Side-chain replacements in a minibinder against a Brassicaceae pentacotripeptide-repeat protein

The surface covered by the binder was a largely helical, nonpolar face, rich in leucine, isoleucine and methionine and bordered by loops and polar side chains. It belonged to the target, a Brassicaceae protein annotated as containing the pentacotripeptide-repeat region of PRORP. All structures and effects on binding described here were computed, not measured.

Target sequence: MGEDGVATDSGPYNSLLRAHFRDGDLARSGKLIEEMKSYGCSADASTINIVMDMLSDGRLNKSFLDMLS

Starting binder sequence: SKSKKEIKSEILREAAKFLVDNDPETVEKEKEDFIKKLVKKYPDAKGLVGIFTKALKEVPAEKLGILFYFIAILEGDPEAVKLAKKAIKKQ

Modelled complex:
């Protein structure tokens, strides 16, 4: 049961995030992050590793953050 | 007792403030001491400390603000968001 106060599993979102970053689709990646936030998903270790990979690849940068602001 | 989410927010705020208080060169120089403090302060949160330790070691100081901003957004922690934005602006 998905009651309030229980963290929503981020596993399915992590898989989609990774796939969209491989495809270079930063717009869909940003949309997924907002969906995770709206559902109360907490960032887990896998999420943080995905974001670190994005930074390493240069796909996540200051310009991208300005677009999300 | 504190939840995993609350501890994550605390570590995130401390890490973001570390970036706010120090330029990137100082962050690179002092990050091992900062990591040591996290380990000591949160002995029961090894997994969380471990991922922040990995981030501090592997992500260049000038990009750590970006990483912490995304974590803060997902955690829904407005104070962490503020600190991370300030760190990004400094870089």
């Amino acid at each position: 049961m998905g009651e309030d106060g229980v963290a929503t599993d981020s596993g399915p979102y992590n898989s989609l995030l990774r796939a969209h970053f491989r495809d270079g689709d930063l717009a869909r990646s940003g949309k997924l992050i907002e969906e995770m936030k709206s559902y109360g998903c907490s960032a887990d270790a896998s999420t943080i590793n995905i974001v670190m990979d994005m930074l390493s690849d240069g796909r996540l940068n200051k310009s991208f953050l300005d677009m999300l602001s | 007792s504190k939840s995993k989410k609350e501890i994550k927010s605390e570590i995130l705020r401390e890490a973001a403030k570390f970036l706010v208080d120090n330029d990137p060169e100082t962050v690179e120089k002092e990050k091992e001491d900062f990591i040591k403090k996290l380990v000591k302060k949160y002995p029961d949160a090894k997994g969380l400390v471990g991922i922040f330790t990995k981030a501090l070691k592997e992500v260049p100081a000038e990009k750590l603000g970006i990483l912490f901003y995304f974590i803060a957004i997902l955690e829904g922690d407005p104070e962490a968001v503020k600190l991370a934005k300030k760190a990004i602006k400094k870089q």

The 91-residue binder met this face mainly through its fourth helix, with help from its third, while Lys8 in its first helix reached the target loop containing Ser42 and Ala43. Each round was made from, and compared with, the best design so far, called the parent.

Round 1 changed tyrosine 69 to leucine, phenylalanine 70 to isoleucine, glutamate 75 to threonine and isoleucine 88 to leucine. The set was predicted to weaken binding and was dropped. In the parent, Phe70 lay among target Ile33, Val51, Leu60, Phe64, Leu65 and Leu68, and binder Glu75 hydrogen-bonded to target Ser42. The variant could not be placed reliably, leaving the responsible replacement unknown.

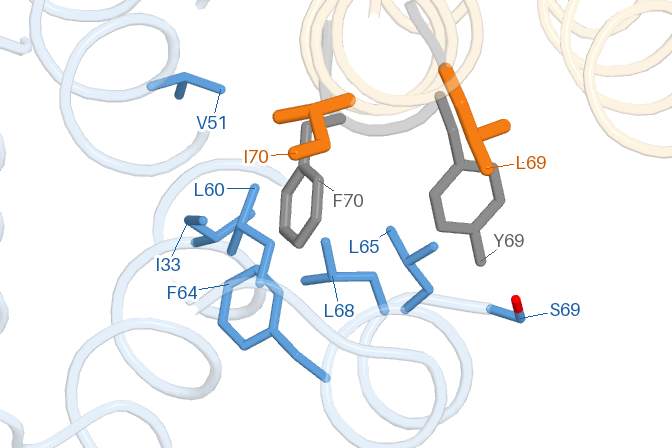
Phenylalanine 70 to isoleucine and tyrosine 69 to leucine near target Phe64 and Leu65, with old side chains gray, new ones orange and target residues blue. Dashes in these pictures mark polar contacts in a single prediction; only those that persist from model to model count as bonds in the text.

Round 2 paired tyrosine 69 to phenylalanine with leucine 74 to arginine. By the model, this variant was much less likely to bind, and the parent stayed. Binder Leu74 had rested against target Ile33, Met36 and Ala43. No dependable complex emerged, but a long, charged arginine would plausibly suit that nonpolar patch poorly.

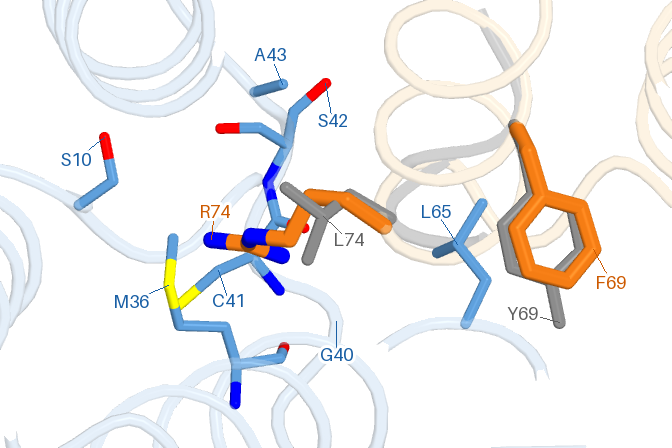
Leucine 74 to arginine and tyrosine 69 to phenylalanine, overlaid on the parent's pose near target Met36, Ala43 and Leu65.

In round 3, isoleucine 66 to tyrosine and phenylalanine 70 to lysine were predicted to impair binding severely and were discarded. Both original side chains had touched target Leu60 and Leu65. Burying lysine there would mean stripping water from a charge, a possible explanation, although the new arrangement was uncertain.

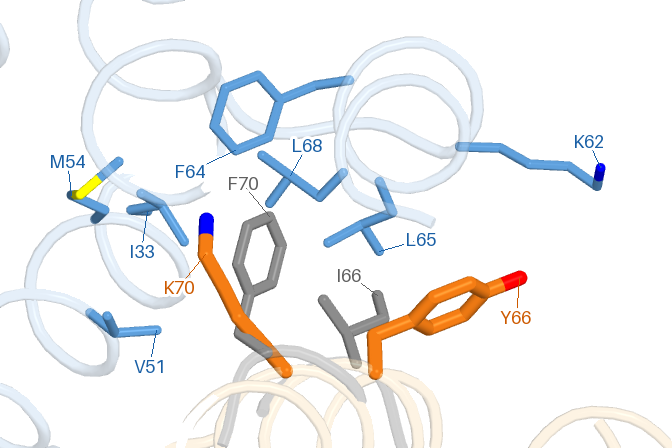
Phenylalanine 70 to lysine and isoleucine 66 to tyrosine, with target Val51, Phe64 and Leu65.

Round 4 introduced phenylalanine 70 to valine and leucine 74 to aspartate. Predicted binding weakened greatly, so neither was kept. The model found no convincing placement. Valine may have underfilled the space beside target Val51, while aspartate would have brought a carboxylate to the nonpolar surface of target Met36.

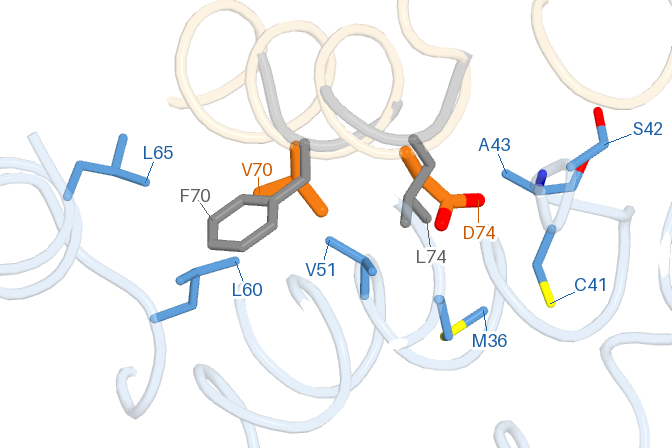
Phenylalanine 70 to valine and leucine 74 to aspartate, superimposed on the parent's pose beside target Met36, Ala43 and Val51.

Round 5 combined alanine 55 to glycine, isoleucine 66 to valine, leucine 67 to glutamine and glutamate 75 to phenylalanine. The model made binding far less likely, and the parent was retained. Binder Leu67 had covered target Val51 and Met52, unpromising partners for a polar amide, and phenylalanine could not reproduce the Glu75 side-chain hydrogen bond to target Ser42. Without a reliable structure, both explanations remained inferences.

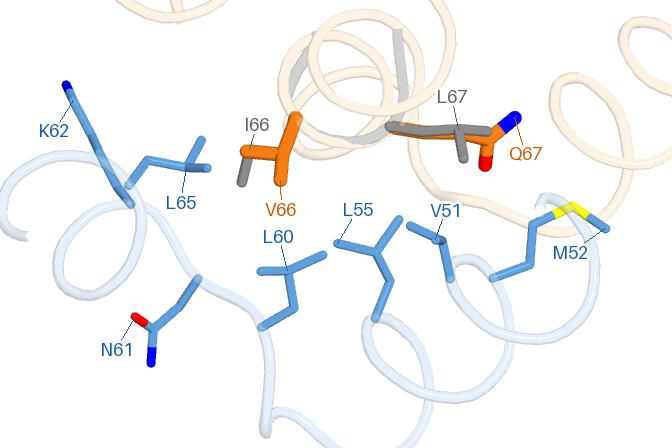
Isoleucine 66 to valine and leucine 67 to glutamine, laid over the parent's pose near target Val51, Met52 and Leu55.

Round 6 changed lysine 8 to leucine, lysine 54 to valine, phenylalanine 70 to tryptophan and leucine 74 to phenylalanine. These were predicted to weaken binding sharply and were rejected. Binder Lys8 had hydrogen-bonded to target Ser42 and the Ala43 backbone, and binder Lys54 to target Asn49. Losing both donors or crowding the interface with larger rings could have mattered, but the variant's position was unresolved.

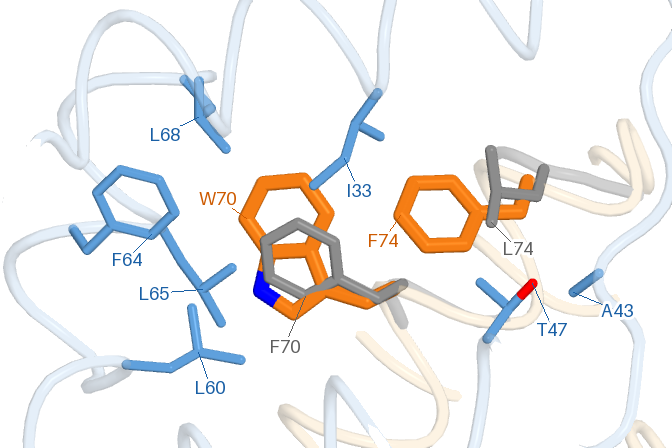
Leucine 74 to phenylalanine and phenylalanine 70 to tryptophan, overlaid on the parent's pose with target Ile33, Ala43 and Phe64.

Round 7 brought isoleucine 51 to tyrosine, lysine 63 to isoleucine, leucine 67 to isoleucine and leucine 74 to tyrosine. A large impairment of binding was predicted, and the parent stood. Binder Ile51 had contacted target Ala45 and Ile48, while binder Lys63 hydrogen-bonded to the backbone of target Leu55. The tyrosines may have been too bulky, although no trustworthy complex was available to show it.

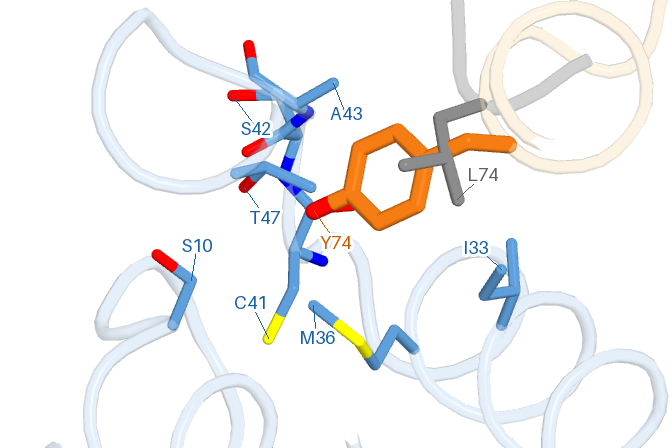
Leucine 74 to tyrosine beside target Ile33, Met36 and Ala43.

Round 8 changed glutamate 58 to lysine, leucine 67 to phenylalanine, phenylalanine 70 to isoleucine and valine 81 to lysine. Together they were predicted to strengthen binding, and the variant became the parent. Where Glu58 had no steady partner, Lys58 formed a salt bridge with target Asp53 and lay against target Met52 and Ser56. Binder Phe67 kept target Val51 and Met52 and added Ile48 and Leu55, whereas the smaller Ile70 retained only target Val51 and Phe64. Binder Lys81 came near the like charge of target Lys37. The salt bridge and relocated ring plausibly outweighed these costs, but no replacement was tested alone.

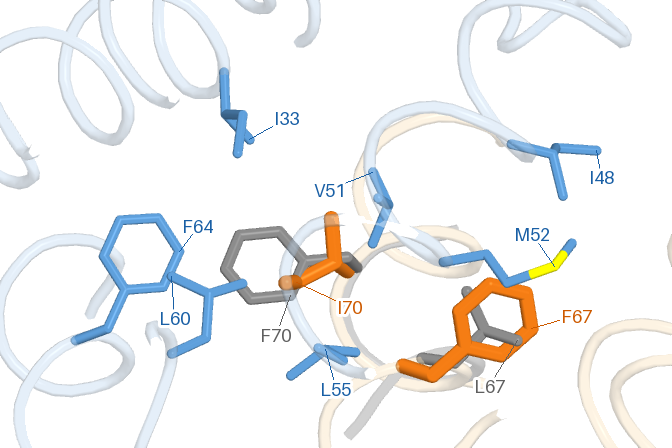
Phenylalanine 70 to isoleucine and leucine 67 to phenylalanine among target Ile48, Val51, Met52, Leu55 and Phe64.

In round 9, lysine 54 to valine and leucine 74 to tyrosine left the design much less likely to bind, by the model, and were set aside. Its orientation on the target was uncertain. Valine could not supply the hydrogen bond to target Asn49, and tyrosine may have fitted poorly between target Ile33, Met36 and Ala43.

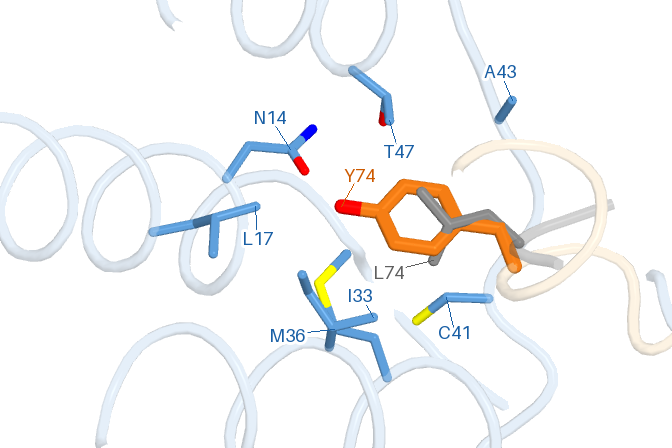
Leucine 74 to tyrosine with target Ile33, Met36, Cys41 and Ala43.

Round 10 combined leucine 48 to isoleucine, lysine 58 to glutamine, glutamate 75 to asparagine and lysine 81 to valine. This was predicted to impair binding and was not carried forward. Binder Gln58 lost the salt bridge to target Asp53 and only grazed Met52. Binder Asn75 still hydrogen-bonded to target Ser42 but no longer to the Ala43 backbone. Removing the charge near target Lys37 apparently did not compensate, and binder position 48 had no lasting contact in either form.

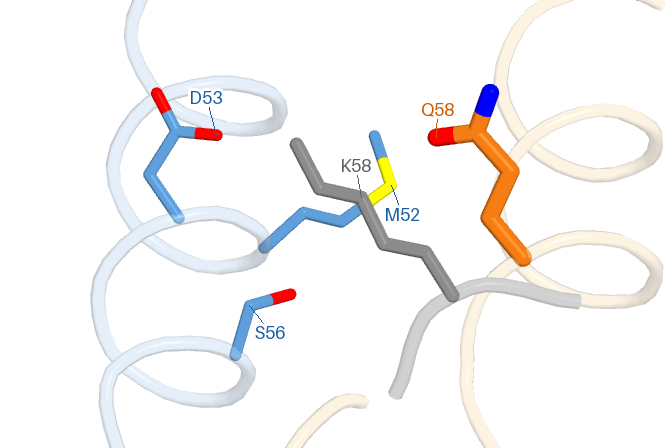
Lysine 58 to glutamine beside target Met52, Asp53 and Ser56.

Round 11 made the replacements lysine 54 to serine, proline 60 to leucine, phenylalanine 67 to glutamate and isoleucine 70 to methionine. Binding was predicted to weaken greatly, leaving the parent in place. New contacts could not be assigned, but a likely cost was the charge of Glu67 where the ring had covered target Ile48, Val51, Met52 and Leu55.

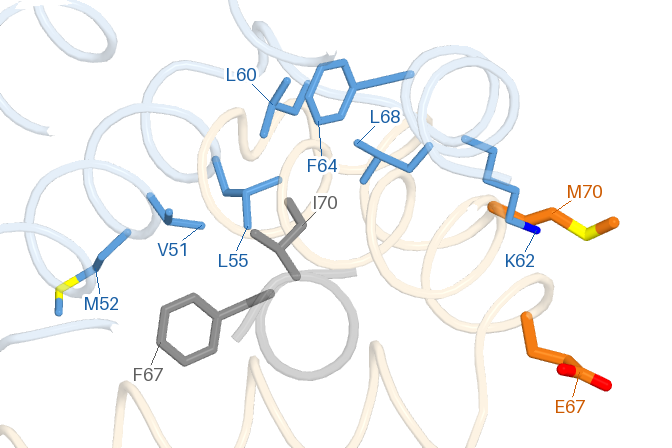
Isoleucine 70 to methionine and phenylalanine 67 to glutamate, superimposed on the parent's pose near target Val51, Met52 and Phe64.

Round 12 changed lysine 8 to methionine, lysine 54 to methionine, alanine 55 to lysine and phenylalanine 67 to leucine. The model judged this variant far less likely to bind, and it was dropped. Methionine resembles lysine in shape but lacks the amino group that had reached the target's Ala43 backbone and Asn49. Lysine may also have crowded target Met52, which binder Ala55 had touched, though the geometry remained unsettled.

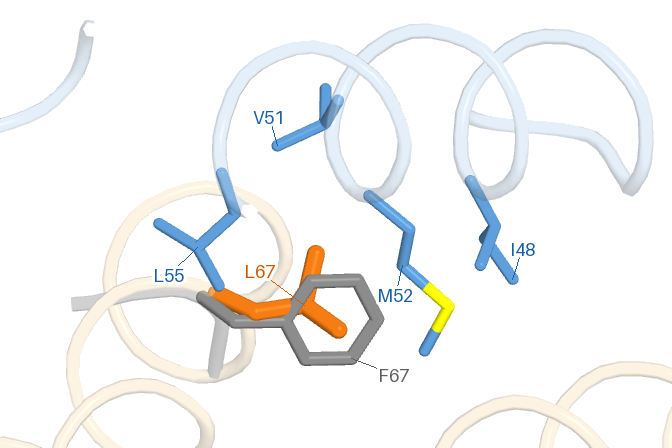
Phenylalanine 67 to leucine with target Ile48, Val51, Met52 and Leu55.

In round 13, isoleucine 66 to glutamate and isoleucine 73 to threonine were predicted to improve binding, and both were carried forward. Binder Glu66 kept target Leu65 but lost Leu55, while binder Thr73 kept target Leu68 but lost close contact with Lys37. These losses did not explain the outcome. A small adjustment of the helix may have, since binder Tyr69 gained contact with target Leu68, including a backbone hydrogen bond, and binder Ile70 reached target Leu65.

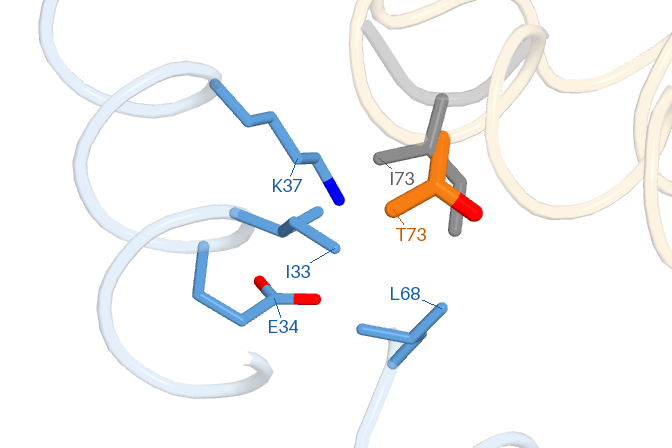
Isoleucine 73 to threonine near target Ile33, Glu34, Lys37 and Leu68.

Round 14 paired valine 59 to leucine with leucine 74 to isoleucine. By the model, the result was more likely to bind, and it became the parent. In the binder loop before the fourth helix, Val59 had only brushed target Met52, whereas the longer leucine lay against target Met52, Leu55 and Ser56. Binder Glu66 also regained target Leu55. Ile74 kept its predecessor's partners, so the visible gains centred on the loop, although the two replacements were not separated.

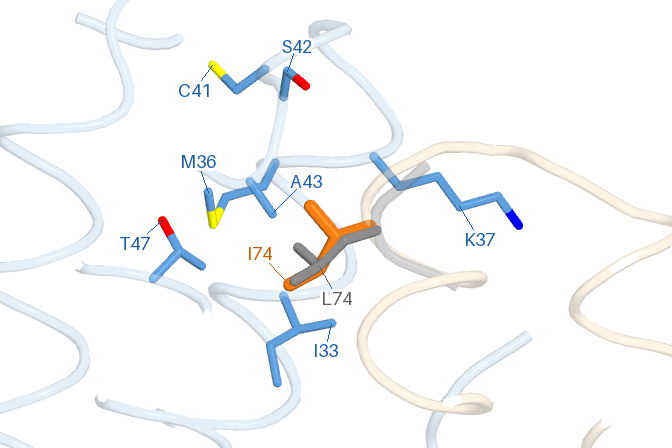
Leucine 74 to isoleucine among target Ile33, Met36 and Ala43.

Round 15 introduced lysine 8 to leucine, isoleucine 71 to phenylalanine, glutamate 75 to glutamine and lysine 81 to asparagine. They were predicted to impair binding greatly and were discarded. Binder Phe71 added target Ala43 and Thr47 to its contacts with Ile48 and Val51. However, binder Leu8 and Gln75 made none of the former hydrogen bonds to target Ser42 and Ala43, suggesting that added nonpolar contact could not substitute for them.

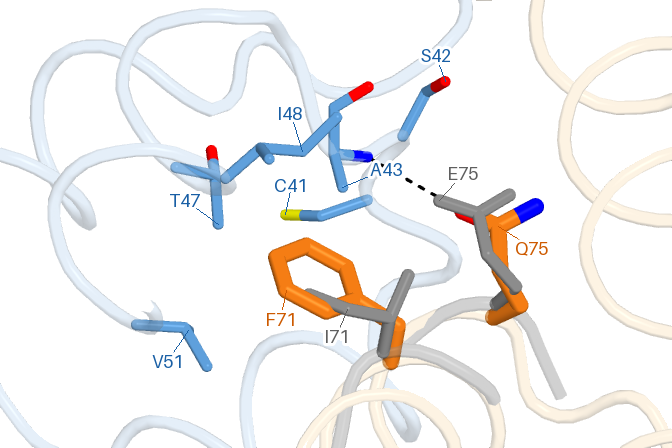
Isoleucine 71 to phenylalanine and glutamate 75 to glutamine beside target Ser42, Ala43, Thr47 and Ile48.

Round 16 changed lysine 58 to threonine and phenylalanine 67 to aspartate. Much weaker binding was predicted, and the parent remained. The complex could not be modelled with confidence, but threonine could not form the salt bridge to target Asp53, and aspartate presumably suited the nonpolar surface around target Val51 poorly.

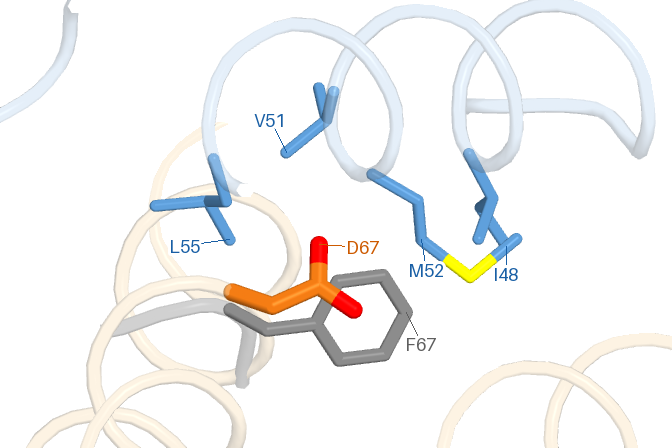
Phenylalanine 67 to aspartate near target Ile48, Val51, Met52 and Leu55.

Round 17 combined lysine 54 to valine, alanine 55 to leucine, threonine 73 to glutamine and lysine 81 to methionine. The variant was far less likely to bind, by the model, and was not kept. Binder Thr73 and Lys81 had been peripheral, so losing the hydrogen bond to target Asn49 or crowding target Met52 seemed likelier causes, with no secure structure to confirm either.

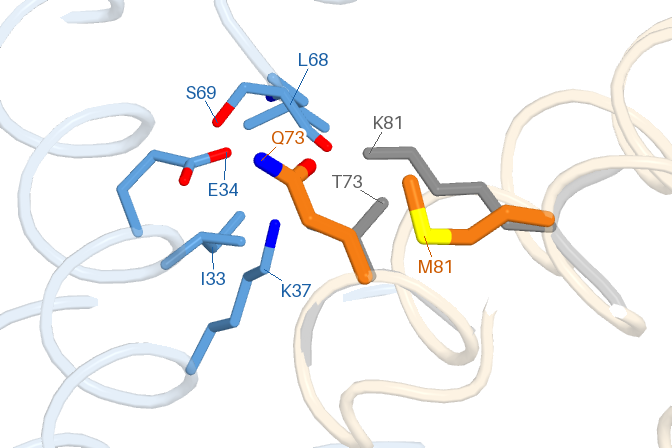
Threonine 73 to glutamine and lysine 81 to methionine, laid over the parent's pose near target Glu34, Lys37 and Leu68.

Round 18 changed lysine 8 to arginine, isoleucine 74 to leucine, proline 78 to lysine and lysine 81 to valine. The combination was predicted to weaken binding substantially and was rejected. Despite keeping its charge, binder Arg8 scarcely reached target Ser42 and Ala43, and the unchanged binder Glu75 lost its hydrogen bonds to both. Binder Leu74 kept the same partners, and positions 78 and 81 had no steady contact. New hydrogen bonds from binder Tyr69 to the backbones of target Leu65 and Ser69 apparently failed to offset the losses.

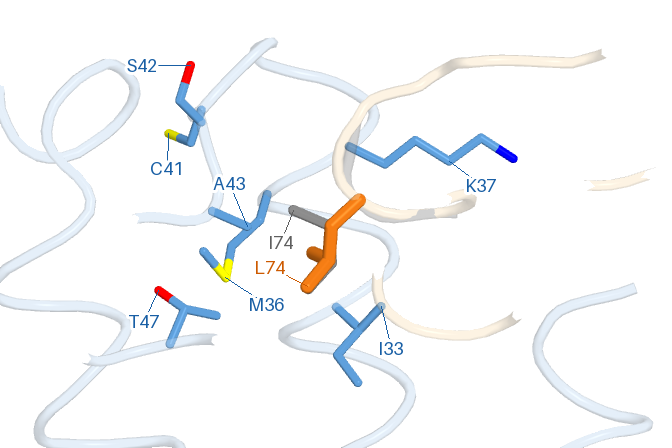
Isoleucine 74 to leucine with target Ile33, Met36, Ser42 and Ala43.

The best design came from round 14 and was predicted to bind far better than the start. It carried Lys58, Leu59, Glu66, Phe67, Ile70, Thr73, Ile74 and Lys81, and its interface was modelled confidently.

Final binder sequence: SKSKKEIKSEILREAAKFLVDNDPETVEKEKEDFIKKLVKKYPDAKGLVGIFTKALKKLPAEKLGEFFYIIATIEGDPEAKKLAKKAIKKQ

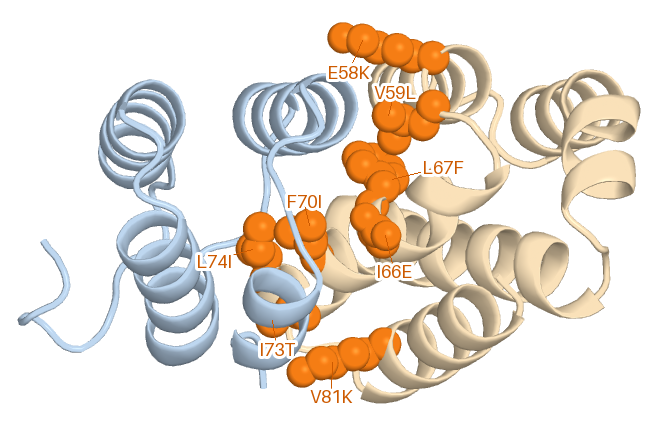
The final complex, with the target pale blue, the binder pale orange and side chains that differ from the start as orange spheres.

The predictions favored a nonpolar core on the binder's fourth helix: phenylalanine at 67 over target Ile48, Val51, Met52 and Leu55, isoleucine at 70 and 71 beside it, and isoleucine or leucine at 74 against target Ile33, Met36 and Ala43. Binder Ile51, Phe52, a small Ala55 and Leu59 extended this surface. Around it, they favored specific polar partners, with Lys8 and Glu75 for target Ser42 and Ala43, Lys54 for target Asn49, and Lys58 for target Asp53. Binder positions 66 and 73 tolerated polar side chains. The predictions disfavored designs with a charge at 67, 70 or 74, an aromatic ring at 74, or any tested replacement of Lys8, Lys54, Lys58 or Glu75. Because replacements always came in groups, these preferences were inferred from recurring patterns.